# Designing an antibody Fv against a YjgF-like protein

The target, a YjgF-like protein from leotiomyceta: MKAISPTRAPATIGPYVHAIVHKDLVFTTACIPLDPESMKLVPGDAETQLRRIFENLKIILGEAGTTLDRIIKQNVYLTDFEGQFEAFNKVSREYLGEHKPARATMRVLGLPKGAEMGVDVVVAMPE

The starting Fv, numbered sequentially along each chain: VH: QVQLQQSGAELVRPGTSVKVSCKASGYLADQPLSEWIKQRPGQGLEWIGVINRYDDRTNYNEKFRVKATLTADKSSSTAYMQLSSLTSDDSAVYFCARLYFAYWGQGTLVTVSA VL: DIVMTQAAPSVPVTPGESVSISCRSSKSLGYGSIHANLFWFLQRPGQSPQVLIYRISNRASGVPDRFSGSGSGTAFTLRISRVEAEDVGVYYCMQGELDPLTFGSGTRLEIK

All structures here are computed, and each effect on binding is a judgment drawn from how a structure prediction model scores the interface, not a measurement.

## The VH loops facing target T7 and E37

What does VH T58→I do in CDR-H2?

Predicted binding is about the same, so the starting design remains the incumbent. The backbone of VH T58 hydrogen-bonds to target T7, whereas isoleucine only grazes that residue. This bond appears dispensable.

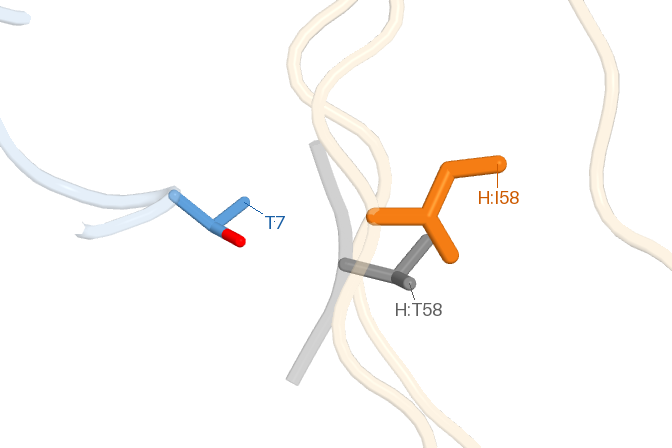
VH T58→I beside target T7, with the old side chain gray, the new one orange and target residues blue. These views use one predicted model apiece and draw its polar contacts as dashes; the description keeps to bonds found in a majority of the models.

How does VH Y100→R fare in CDR-H3?

The score is essentially level, and tyrosine stays. It rests against target E37, while arginine merely brushes target D35 and E37. The charges are complementary, but no salt bridge forms.

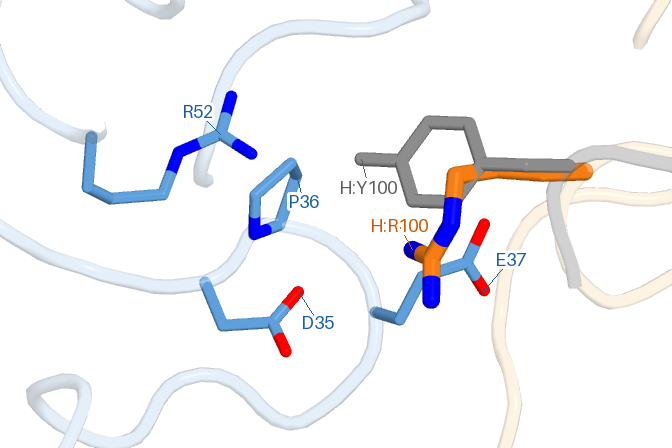
VH Y100→R near target D35, P36, E37 and R52.

What about VH Q31→K/L99→R?

This variant is predicted to bind better and becomes the incumbent. In CDR-H1, VH K31 lies against target E37 as glutamine did. In CDR-H3, leucine hardly reached E37, but VH R99 forms salt bridges with target D35 and E37. Positive charge plausibly suits this acidic loop, though neither edit is tested alone.

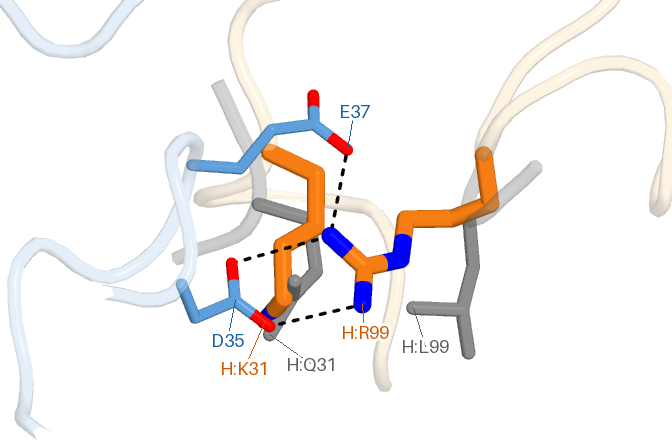
VH Q31→K/L99→R with target D35 and E37.

## Around target R8 and the VL contacts

What follows from VL I34→P/D99→E?

Binding is predicted to be far worse, and both edits are dropped. VL I34 in CDR-L1 packs against target E94, while proline finds no stable contact. VL E99 in CDR-L3 keeps aspartate's salt bridge to target R8 and its proximity to the like-charged target E63. Across the interface, VH R99 loses target D35 and VH L33 loses target E37. Proline may reshape its loop, but the longer acid could also contribute.

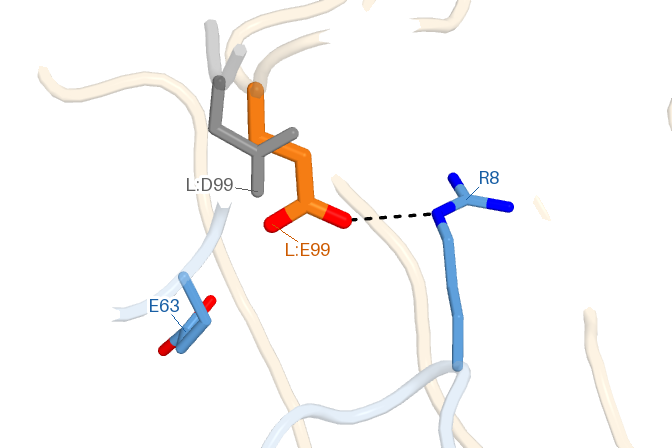
VL D99→E with target R8 and E63.

And VH L33→I/R57→L?

The pair is far inferior by the score and is discarded. VH L33 touches target T7, R8 and E37, and its backbone hydrogen-bonds to E37. Isoleucine retains only the packing on R8 and E37. In CDR-H2, VH R57 hydrogen-bonds to the backbone of target P6 and A9, which a leucine side chain cannot do. VH T58 and N59 also lose their bonds to target T7, suggesting a looser hold on this whole loop.

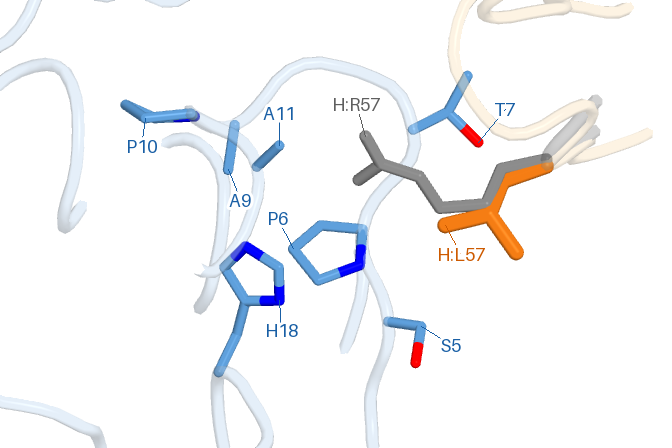
VH R57→L beside target S5, P6, T7 and A9.

## CDR-H1 and its neighbours

How does VH P32→G affect the design?

It is predicted to bind better, and glycine is carried forward. Proline only packs against target E37, whereas glycine makes a backbone-to-backbone hydrogen bond with it. Proline has no amide hydrogen and restricts the chain, so removing it probably lets the backbone engage. Nearby, VH Y100 gains a hydrogen bond to target D35, while VH R99 gives up its salt bridge to E37.

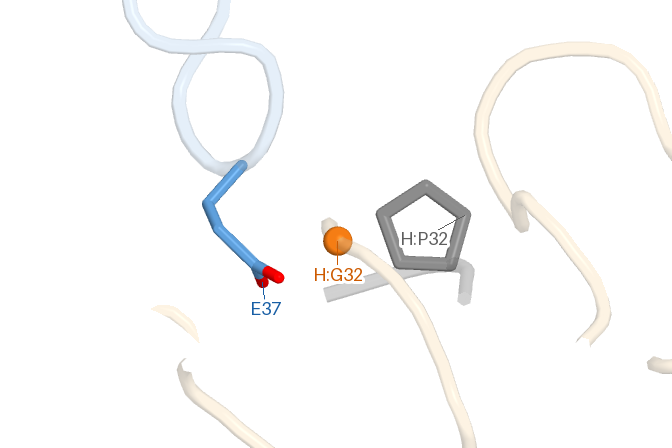
VH P32→G beside target E37.

What happens with VH L33→H?

The variant scores far below the incumbent, so leucine stays. Of leucine's partners, target T7, R8 and E37, histidine keeps only R8, and the backbone bond to E37 disappears. A flat, polar ring may fit poorly where a nonpolar side chain spans two target loops.

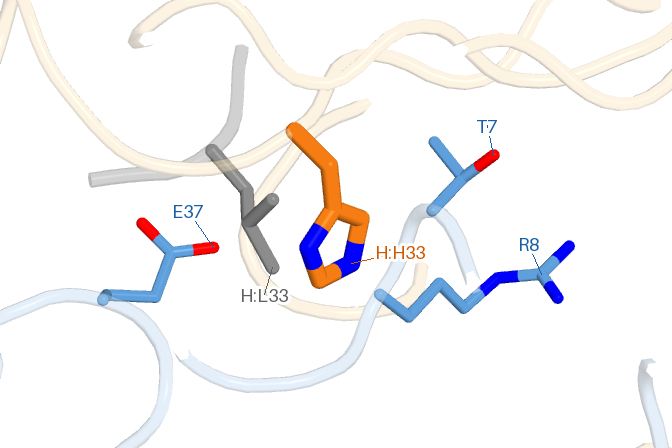
VH L33→H among target T7, R8 and E37.

Where does VH G32→Y/V50→D lead?

It is predicted to bind far worse, and neither edit is kept. Tyrosine preserves the backbone bond to target E37 and adds packing on target E37 and S38. In CDR-H2, VH V50 packs against target T7 and R8; aspartate instead hydrogen-bonds to T7 and forms a salt bridge with R8. However, VH E35 loses its own bridge to R8. The acids may compete, and burying a charge is costly, though tyrosine's bulk could share the blame.

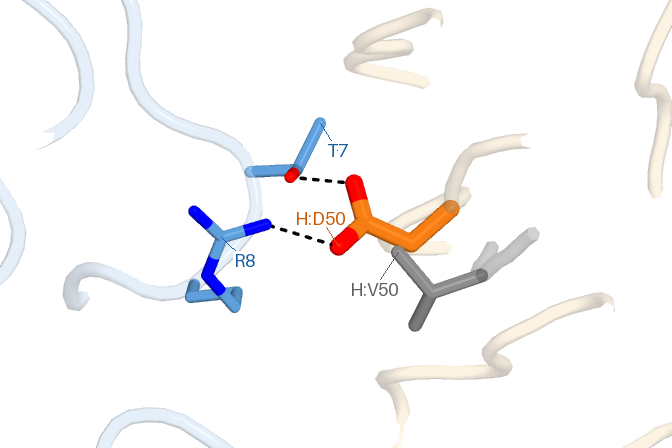
VH V50→D with target T7 and R8.

## Along the target loop from D35 to M39

What is the effect of VH Y54→F in CDR-H2?

The prediction scarcely moves, and the incumbent stands. Both rings lie against target A11 and M39, so the hydroxyl seems to add little.

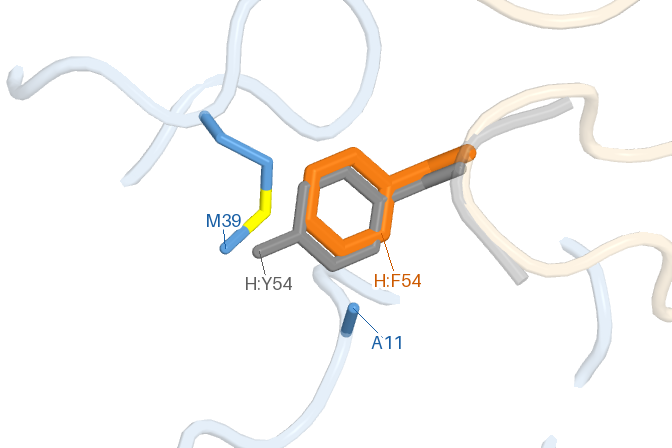
VH Y54→F with target A11 and M39.

How does VH G32→N/R99→L compare?

It is superior by the score and takes over as the incumbent. Asparagine keeps glycine's backbone bond, packs against target E37 and adds hydrogen bonds, including ones to the backbone of target P36 and E37. Restoring VH L99 trades the salt bridge with target D35 for packing on E37. The asparagine network is a plausible source of the gain, although the edits are not separated. Evidently the design can do without arginine here.

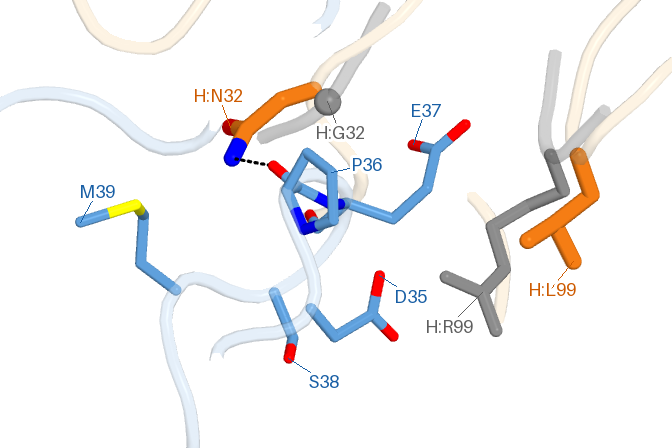
VH G32→N/R99→L along target D35, P36, E37, S38 and M39.

What comes of VH Y100→H?

Predicted binding is roughly unchanged, and tyrosine is retained. The smaller ring makes only glancing contact with target E37, where tyrosine packs against it. As with arginine, giving up that packing seems to cost little.

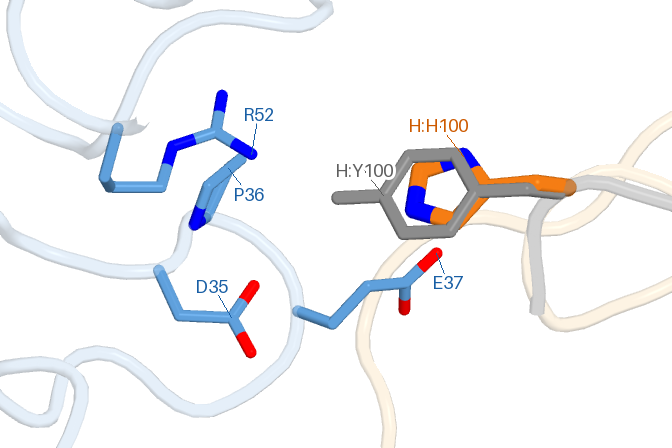
VH Y100→H near target D35, P36, E37 and R52.

## CDR-H2 and the flanking loops

What does VH N32→S/N52→G bring?

Binding is predicted to be far worse, so both asparagines stay. VH S32 still bonds to target E37 through its backbone but loses asparagine's side-chain bonds to the backbone of target P36 and E37. VH N52 packs against target T7 and hydrogen-bonds to its backbone, while glycine is barely in reach. Both edits remove an amide that reads the target's main chain, and either could be responsible.

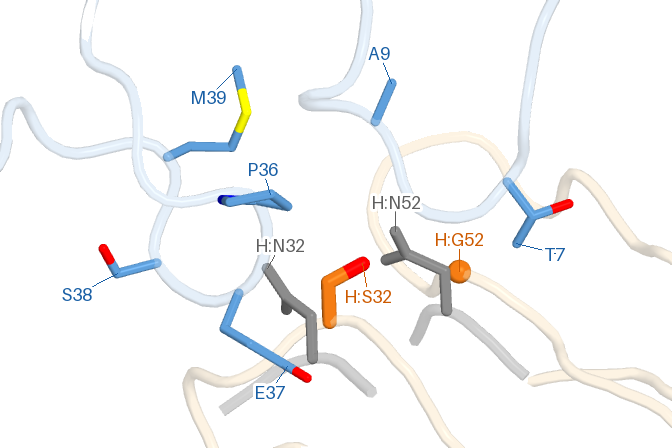
VH N32→S/N52→G with target T7, P36 and E37.

What about VH R57→K together with VL H35→S?

This variant is inferior by the score and is set aside. Lysine still packs on target T7, but hydrogen-bonds to target S5 in place of the backbone of P6 and A9. Charge alone apparently cannot reproduce the bonds of arginine's broad guanidinium group. In CDR-L1, VL H35 hydrogen-bonds to target E94 and packs against E94 and Y95, whereas serine only skims the target. Either change may account for the decline.

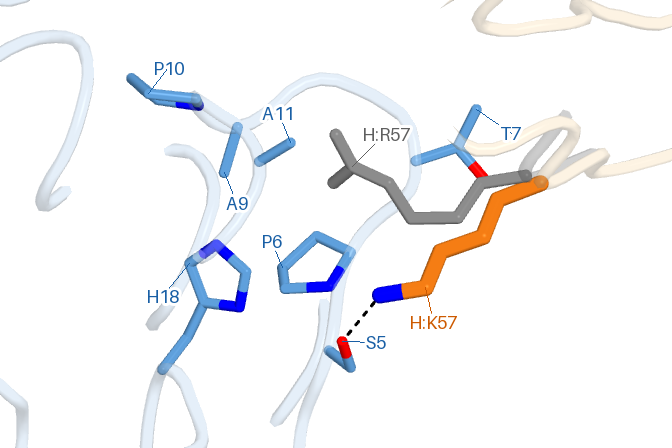
VH R57→K beside target S5, P6, T7 and A9.

How does VH L33→H/R57→S turn out?

It is predicted to bind far worse and is not adopted. This time histidine keeps leucine's contacts with target R8 and E37, adding packing on P36 and hydrogen bonds to E37 and the T7 backbone. Serine touches target T7 but loses arginine's bonds to P6 and A9. That loss may matter, yet histidine also scored poorly alone, and its extra contacts need not mean a better fit.

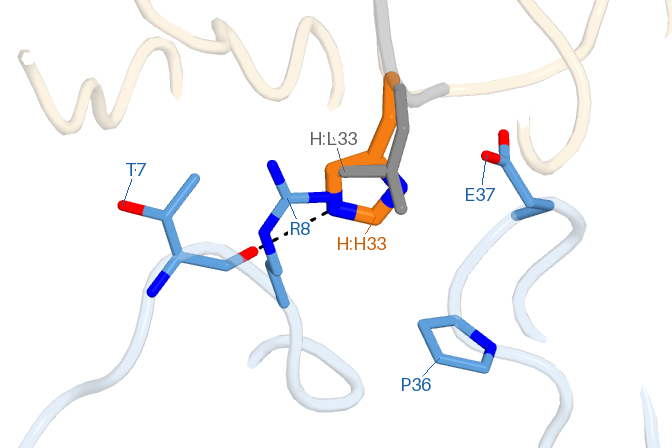
VH L33→H with target T7, R8, P36 and E37.

## What the target asks of a binder

The best design overall carries VH Q31→K/P32→N, with VL unchanged. It is predicted to bind far better than the start, and its modelled interface is confident.

Its sequence: VH: QVQLQQSGAELVRPGTSVKVSCKASGYLADKNLSEWIKQRPGQGLEWIGVINRYDDRTNYNEKFRVKATLTADKSSSTAYMQLSSLTSDDSAVYFCARLYFAYWGQGTLVTVSA VL: DIVMTQAAPSVPVTPGESVSISCRSSKSLGYGSIHANLFWFLQRPGQSPQVLIYRISNRASGVPDRFSGSGSGTAFTLRISRVEAEDVGVYYCMQGELDPLTFGSGTRLEIK

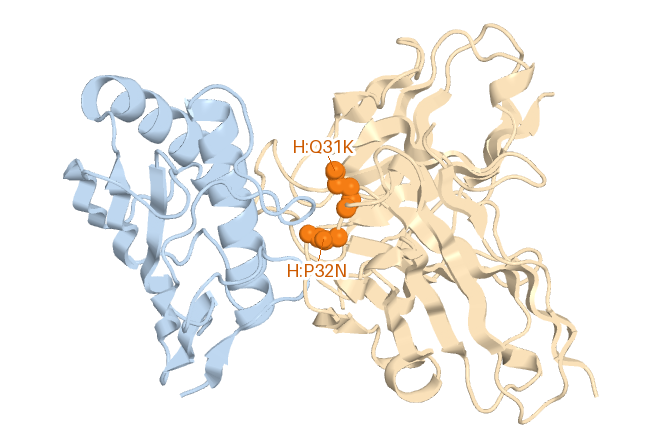
The final complex, with the target pale blue, the binder pale orange and side chains that differ from the start as orange spheres.

At the target's acidic loop, the predictions favor hydrogen bonding to the main chain around P36 and E37. VH 32 does better without proline, and the best design has asparagine there, with VH K31 and L99 packing on E37.

At the target loop from P6 to A9, they favor leucine at VH 33, an amide at VH 52 and arginine at VH 57. Target R8 sits against nonpolar VH V50 and VL L101 and pairs with the acids VH E35 and VL D99. On the target's helices, VL H35 meets E94 and Y95, VL N37 bonds to E55, and VL E97 pairs with K58. The tested substitutions at VH 54, 58 and 100 make little difference.

The clearest edit to avoid is histidine at VH 33. On the weaker evidence of paired edits, the predictions also disfavor an acid at VH 50, proline at VL 34, and shorter side chains at VH 52, VH 57 or VL 35.